# Nanobody variants against a Rhodococcus DUF3263 protein

The target is a DUF3263 domain-containing protein from Rhodococcus.

Target sequence: MLTATPMEMIAFERRWYRLGGGPADAIRTEFGLPPAIFFRRLEDFLETDRPDTITPSEASEMLRVCRRRLWLDK

Starting nanobody sequence: EVQLVESGGGLVQPGGSLTLSCAASGSTISSYALAWYRQAPGKKRELVAGINSRRRLYYMDSVKGRFTISRDNAKNSVYLQMNSLRAEDTAVYYCAAYEPGGIEPSYWGQGTLVTVSS

Computed backbone of the complex, before any changes:
């Protein structure tokens, strides 16, 4: 499977961040990644290369979820 | 099942300090991630600080350097030391616990009110 793009990861997490972030099993199934790797990559992208199509408010909420999931290590 | 009871809230002046305590009963909390949340009137409840079972720490940006979360597994308790308090820290503070594997808290305390006012 090709490596998922940051926009694919954002599109996935747009469906989930209000619910606490994507479930670990869904992340593994759709991206082939452990949750820790997924959320670290998403965090890095949102902090450095946030696309114009994402509002600052939505980006802030997604970052909050990434940081919490990384802290939970889940 | 776990019951959580907070204490230590009160009225304090800006720049002051408070220590919140949360006593757990029903089960030992050593394998749980523990957190303090707060909710001000008209605002969403927000995660303030967390300490997981391996003692990794989380703090929201606005409290970093001012608040310290700690746990005492022998006393089945979690604490929040709050220093340099500001009016915007006024809220009901809730103790919360995540079951192993959980991504949302399974258990909540009743809350304790912290008011920071002149």
């Amino acid at each position: 499977m090709l490596t998922a793009t940051p926009m694919e990861m954002i599109a996935f997490e747009r469906r989930w961040y209000r619910l606490g972030g994507g479930p670990a099993d869904a992340i593994r199934t759709e991206f082939g990644l452990p949750p820790a790797i997924f959320f670290r990559r998403l965090e890095d992208f949102l902090e450095t290369d946030r696309p114009d199509t994402i509002t600052p408010s939505e980006a802030s909420e997604m970052l909050r979820v990434c940081r919490r999931r990384l802290w939970l290590d889940k | 099942e776990v019951q959580l009871v907070e204490s230590g809230g009160g009225l304090v002046q800006p720049g002051g300090s408070l220590t919140l305590s949360c006593a757990a009963s029903g089960s030992t909390i050593s394998s749980y991630a523990l957190a303090w949340y707060r909710q001000a009137p008209g605002k969403k409840r927000e995660l303030v600080a967390g300490i997981n079972s391996r003692r990794r720490l989380y703090y929201m940006d606005s409290v970093k350097g001012r608040f310290t979360i700690s746990r005492d597994n022998a006393k089945n308790s979690v604490y929040l030391q709050m220093n340099s308090l500001r009016a915007e820290d006024t809220a009901v503070y809730y103790c919360a616990a995540y079951e192993p594997g959980g991504i949302e808290p399974s258990y909540w305390g009743q809350g304790t009110l912290v008011t920071v006012s002149s």

All structures and binding effects described here are computed predictions, not measurements.

## Tyr98→Met and Ile103→Phe

Do Tyr98→Met and Ile103→Phe, both in CDR3, affect how the starting nanobody binds the target?

Prediction: They seem to, and binding weakens greatly.

In the starting design, Tyr98 lies against target Trp71 and Leu72, while Ile103 touches target Arg69 and hydrogen-bonds through its backbone to target Arg68. The variant has no reliable bound arrangement, so neither mutation can be singled out. The starting design remains the current lead.

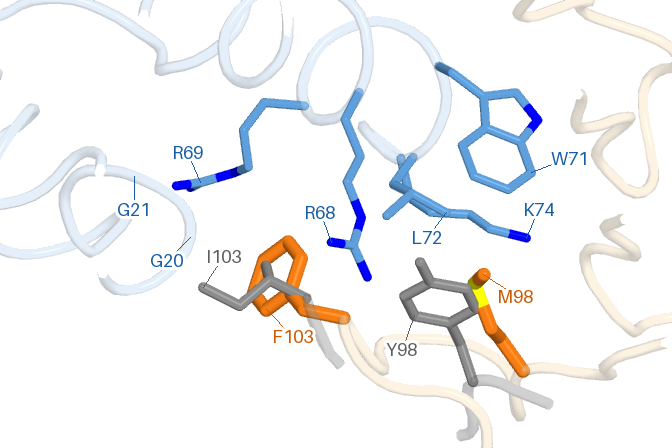
Tyr98→Met and Ile103→Phe, with old side chains in gray, new ones in orange, and target residues including Arg68, Arg69, Trp71 and Leu72 in blue. These views use one predicted model apiece and draw its polar contacts as dashes; the text goes by what most predictions agree on, which may be fewer bonds.

## Leu34→Ile and Gly50→Ile

Do Leu34→Ile in CDR1 and Gly50→Ile in CDR2 undermine what the current lead does well?

Prediction: Yes, they undermine it severely.

Both original residues only graze target Trp71, and the variant cannot be placed with confidence. A branched side chain in place of glycine may crowd that tryptophan, though the change at 34 could also contribute.

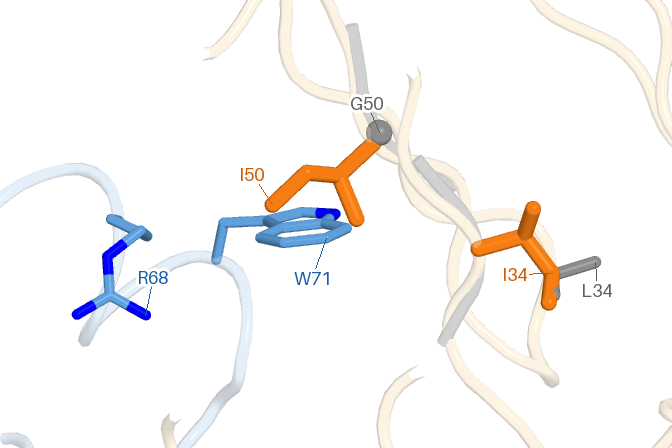
Leu34→Ile and Gly50→Ile overlaid on the earlier design's pose, with target Arg68 and Trp71.

## Ala35→Val and Glu104→Val

Would you keep or drop a variant with Ala35→Val in CDR1 and Glu104→Val in CDR3?

Prediction: Keep it; modelled binding improves.

Val35 rests against target Trp71, which alanine hardly reached. Val104 gives up glutamate's salt bridge to target Arg68 and only brushes target Leu19 and Gly20. Elsewhere, binder Asn52 gains a hydrogen bond to the backbone of target Lys74, and binder Arg56 settles against that lysine. Binder Arg54 loses its salt bridge to target Asp73, and binder Tyr98 its packing with target Trp71.

The new contacts seem to outweigh the losses. Both mutations carry forward into the current lead.

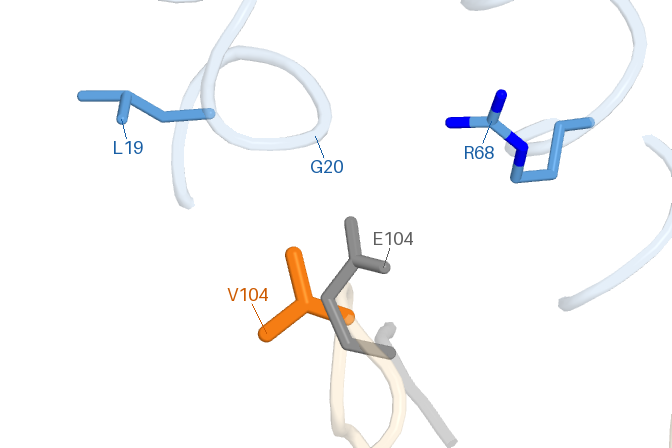
Glu104→Val with target Leu19, Gly20 and Arg68.

## Ala33→Pro, Val35→Ala and Val104→Glu

Is combining Ala33→Pro, Val35→Ala and Val104→Glu expected to enhance or reduce affinity?

Prediction: It is expected to reduce it sharply.

Ala33, in CDR1, lightly touches target Trp71 and Leu72. The other two mutations restore starting residues, so this is the starting design plus Pro33, and it yields no dependable complex. Proline's rigid ring and missing backbone NH may distort the binder beside the tryptophan.

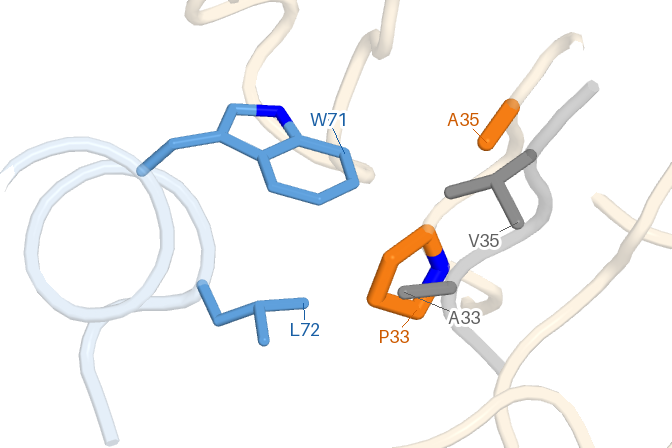
Ala33→Pro and Val35→Ala with target Trp71 and Leu72.

## Gly50→Ile and Val104→Tyr

Do Gly50→Ile and Val104→Tyr make a difference to binding?

Prediction: They appear to, with binding much weaker.

Gly50 skims target Trp71 and Val104 skims target Leu19 and Gly20, but the new contacts are too uncertain to read. A second setback involving Ile50 suggests that space there is tight, although the bulky tyrosine may share the blame.

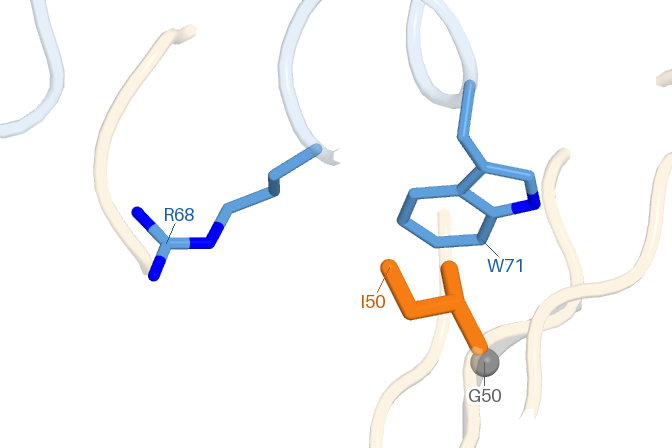
Gly50→Ile superimposed on the earlier design's pose, with target Arg68 and Trp71.

## Gly50→Gln and Ile103→Ser

Do Gly50→Gln and Ile103→Ser undercut the current lead's strengths?

Prediction: Yes, by a wide margin.

No convincing bound structure emerges. Glutamine adds bulk near target Trp71, as isoleucine did, while serine removes most of the side chain that lay against target Arg69. Either could be responsible.

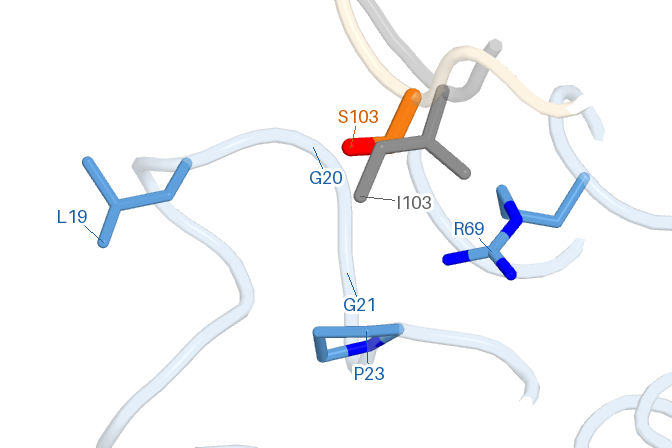
Ile103→Ser overlaid on the earlier design's pose, with target Gly20, Gly21, Pro23 and Arg69.

## Tyr58→Leu and Val104→Ile

Would you keep or drop the variant carrying Tyr58→Leu in CDR2 and Val104→Ile?

Prediction: Keep it; computed binding strengthens.

Tyr58 packed against target Trp71, whereas Leu58 meets both that residue and target Arg68. Ile104, like valine, makes only glancing contact with target Leu19 and Gly20. A compact aliphatic side chain may fit better between the indole ring and the arginine's hydrocarbon stem, though this pair does not isolate leucine's effect. Both mutations join the current lead.

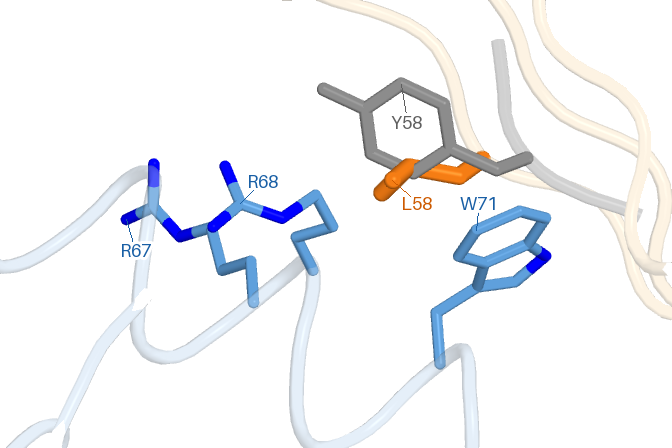
Tyr58→Leu with target Arg67, Arg68 and Trp71.

## Leu57→Asn and Tyr98→Gln

Should Leu57→Asn in CDR2 and Tyr98→Gln raise or lower affinity?

Prediction: They are expected to lower it.

Position 57 stays at the fringe of target Trp71. In the current lead, Tyr98 hydrogen-bonds to target Arg68 and leans on target Leu72, and glutamine does both as well. The contacts therefore do not explain the decline.

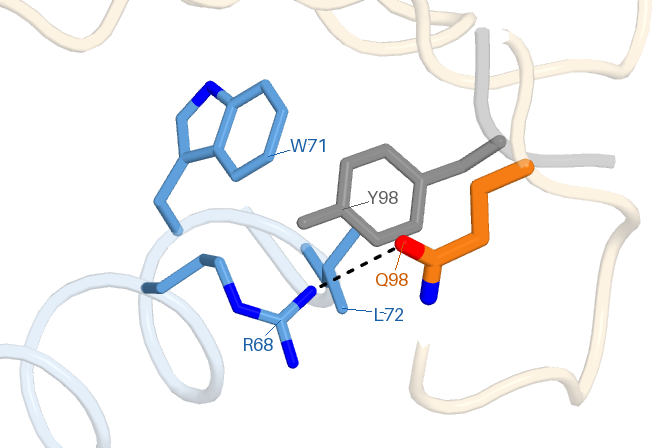
Tyr98→Gln with target Arg68, Trp71 and Leu72.

## Asn52→Val and Leu58→Met

Do the CDR2 mutations Asn52→Val and Leu58→Met alter binding?

Prediction: It seems so; binding falls off steeply.

Asn52 sits against target Trp71 and hydrogen-bonds to the target backbone at Trp71 and Lys74. Valine's side chain cannot form those bonds, and flexible methionine may fill Leu58's place less snugly. Both explanations are tentative, since the variant's placement is uncertain.

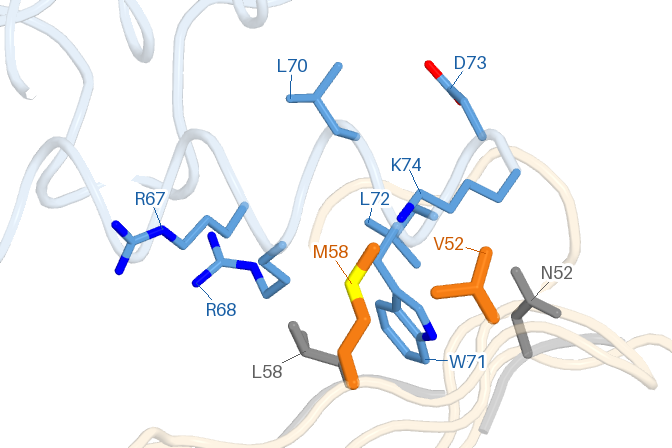
Asn52→Val and Leu58→Met laid over the earlier design's pose, with target Arg68, Trp71 and Lys74.

## Ser31→Thr, Val35→Ala and Ile104→Asn

Do Ser31→Thr, Val35→Ala and Ile104→Asn undermine what the current lead achieves?

Prediction: No, they build on it.

Where isoleucine made only passing contact, Asn104 hydrogen-bonds to the backbone of target Leu19. A small amide plausibly suits the backbone groups of this target loop. Ala35 gives up valine's contact with target Trp71, but binder Tyr98 regains its own. Position 31, in CDR1, has no lasting target contact before or after.

The new hydrogen bond may explain the gain, but the three mutations are tested together, and all enter the current lead.

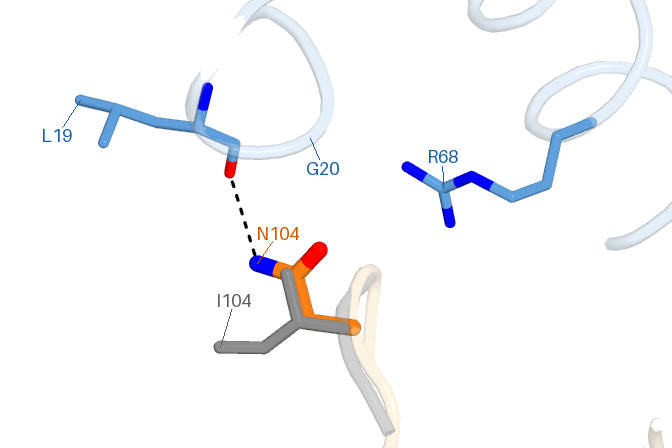
Ile104→Asn with target Leu19, Gly20 and Arg68.

## Leu58→Trp and Gly102→Leu

Is a variant with Leu58→Trp and the CDR3 mutation Gly102→Leu one to keep or drop?

Prediction: Drop it; modelled binding suffers badly.

Leu58 nestles against target Arg68 and Trp71, and Gly102 just reaches target Leu72. Both replacements are much larger, so crowding may be why no trustworthy complex appears.

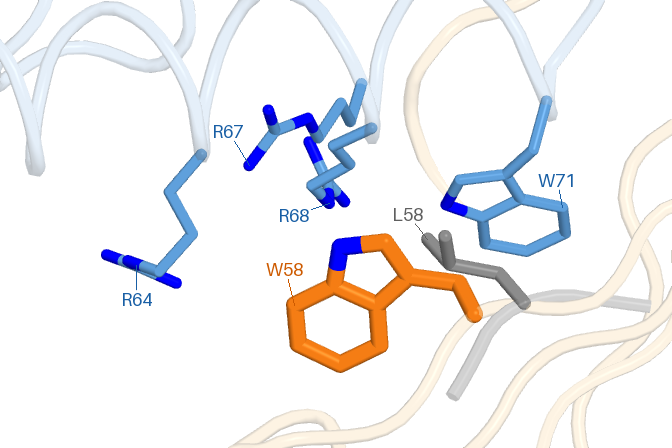
Leu58→Trp with target Arg64, Arg67, Arg68 and Trp71.

## Tyr98→Leu and Ile103→Val

Are Tyr98→Leu and Ile103→Val expected to enhance or reduce affinity?

Prediction: They are expected to reduce it.

Leu98 still touches target Leu72 but lacks tyrosine's hydrogen bond to target Arg68 and its packing with target Trp71. Val103 preserves isoleucine's contacts with target Arg68 and Arg69. Binder Lys44 also loses a salt bridge to target Glu61. The local losses suggest that tyrosine's ring and hydroxyl are both useful, without clearing Val103.

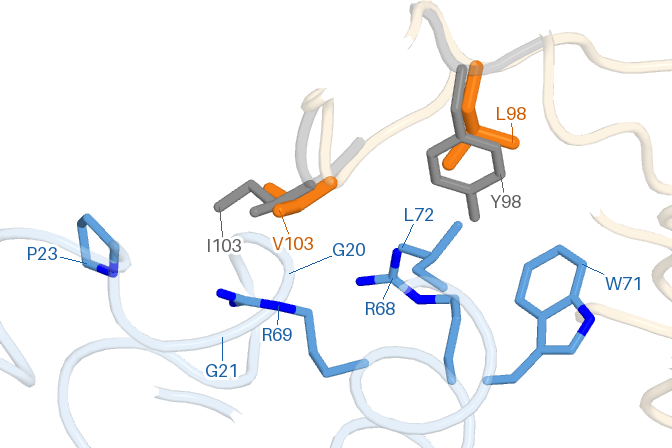
Tyr98→Leu and Ile103→Val with target Arg68, Arg69, Trp71 and Leu72.

## Ile51→Tyr and Asn52→Tyr

Do Ile51→Tyr and Asn52→Tyr, neighbors in CDR2, affect binding?

Prediction: They seem to, weakening it drastically.

Ile51 scarcely meets target Trp71, while Asn52 holds the target backbone at Trp71 and Lys74. The variant finds no well-defined position on the target, perhaps because two large rings cannot reproduce the small amide's close fit.

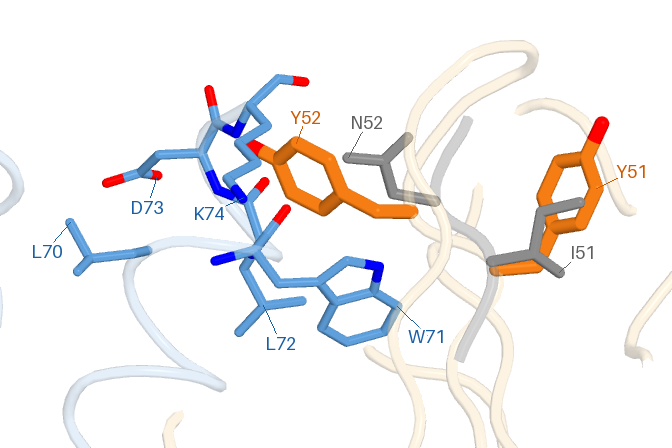
Ile51→Tyr and Asn52→Tyr superimposed on the earlier design's pose, with target Leu70 through Lys74.

## Asn52→Arg and Leu58→Phe

Do Asn52→Arg and Leu58→Phe erode the current lead's strengths?

Prediction: Yes, they erode them heavily.

Arg52 lies against target Trp71 and Leu72, trading asparagine's hydrogen bonds for one to the backbone of target Leu72. It also brings a positive charge near target Lys74, which probably repels it. Phe58 keeps target Trp71 but shifts from target Arg68 to Arg67. Binder Arg54 loses its hydrogen bonds to the target backbone at Asp73 and Lys74, and binder Tyr98 its bond to target Arg68.

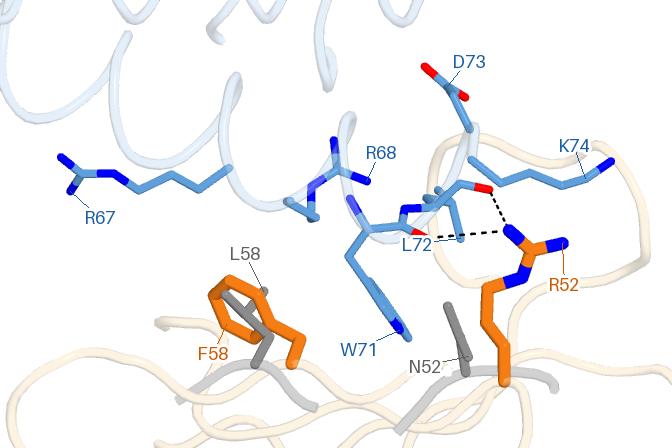
Asn52→Arg and Leu58→Phe with target Arg67, Arg68, Trp71, Leu72 and Lys74.

## Leu58→Tyr and Gly102→Leu

Would you keep or drop the Leu58→Tyr and Gly102→Leu variant?

Prediction: Drop it; computed binding is far weaker.

Tyr58 retains contact with target Trp71 but not Arg68, and Leu102 merely brushes target Leu72 and Lys74. Hydrogen bonds to the target backbone disappear, from binder Asn52 to Lys74 and from binder Arg54 to Asp73 and Lys74. The added bulk may shift CDR2 relative to the end of the target chain.

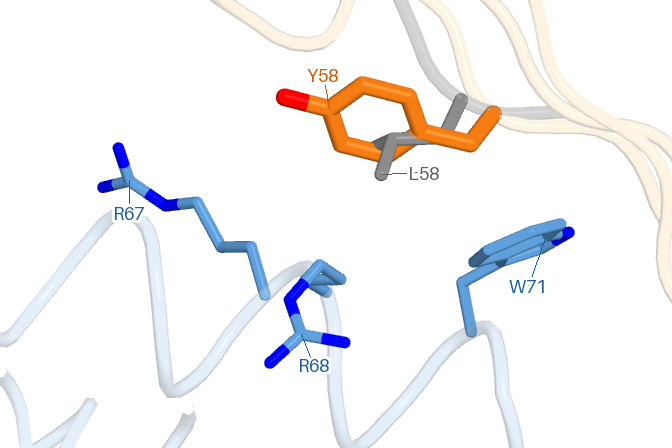
Leu58→Tyr with target Arg67, Arg68 and Trp71.

## Leu58→Tyr, Gly102→Gln and Asn104→Glu

Should Leu58→Tyr, Gly102→Gln and Asn104→Glu together raise or lower affinity?

Prediction: They are expected to lower it greatly.

Tyr58 spans target Arg67, Arg68 and Trp71, while Gln102, like glycine, hardly meets target Leu72. Glu104 exchanges the hydrogen bond to target Leu19 for a salt bridge to target Arg68, and binder Arg54 gains one to target Asp73. Yet binder Asn52 and Arg54 lose the same backbone bonds as in the previous variant, and the salt bridges apparently do not compensate.

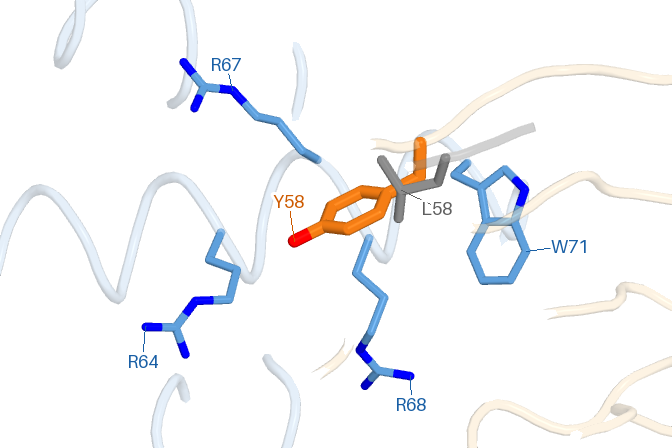
Leu58→Tyr with target Arg64, Arg67, Arg68 and Trp71.

## Leu58→Tyr and Pro100→Glu

Do Leu58→Tyr and the CDR3 mutation Pro100→Glu change how the nanobody binds?

Prediction: They appear to, and binding is much poorer.

Position 100 has no persistent target contact either way. Tyr58 touches target Trp71 without leucine's packing against target Arg68, and the same backbone bonds from binder Asn52 and Arg54 vanish again. Tyr58 is the common thread and a likely contributor. It is never tested alone, however, and an earlier lead containing it did bond Asn52 to target Lys74.

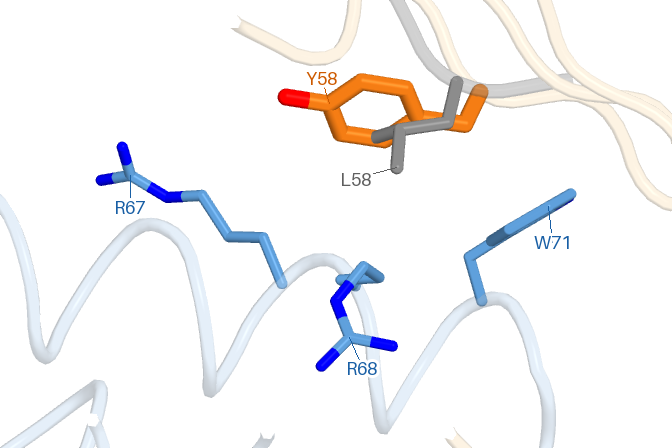
Leu58→Tyr beside target Arg67, Arg68 and Trp71.

## The overall best design

The best design is the lead produced by Ser31→Thr, Val35→Ala and Ile104→Asn. Its net changes from the start are Ser31→Thr, Tyr58→Leu and Glu104→Asn. It is predicted to bind far better than the start, with a confidently modelled interface.

Final sequence: EVQLVESGGGLVQPGGSLTLSCAASGSTISTYALAWYRQAPGKKRELVAGINSRRRLLYMDSVKGRFTISRDNAKNSVYLQMNSLRAEDTAVYYCAAYEPGGINPSYWGQGTLVTVSS

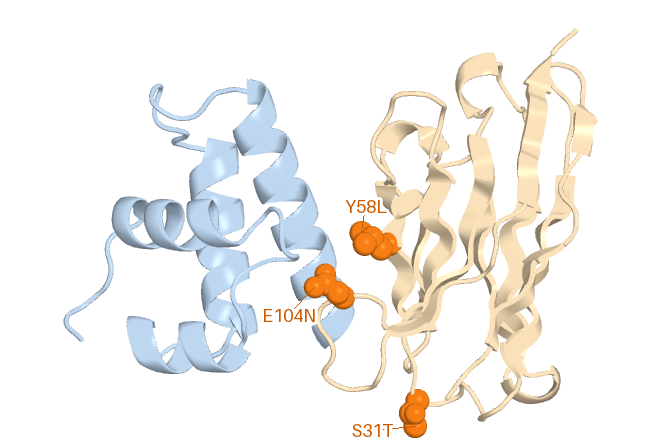
The whole final complex, with the target pale blue, the binder pale orange and side chains that differ from the start as orange spheres.

## What this target wants from a binder

The predictions favor a close fit around the target helix bearing Arg68, Arg69, Trp71 and Leu72. Trp71 is the hub, surrounded by binder Ala33, Asn52, Leu58 and Tyr98. The preferred side chains appear to be a small amide at 52, a compact aliphatic group at 58 and a hydrogen-bonding aromatic at 98. Binder Ile103 adds packing against target Arg69 and a backbone hydrogen bond to target Arg68, which the binder's framework Leu47 also touches.

Around that core, they favor hydrogen bonds to the target backbone: from binder Asn52 and Arg54 near the chain's end, and from binder Asn104 at Leu19. The salt bridges from binder positions 54 and 104 appear dispensable.

Although the mutations come in combinations, the predictions argue against proline at binder position 33, added bulk at Gly50 or Gly102, aromatic rings at 58, and replacing Asn52 or Tyr98.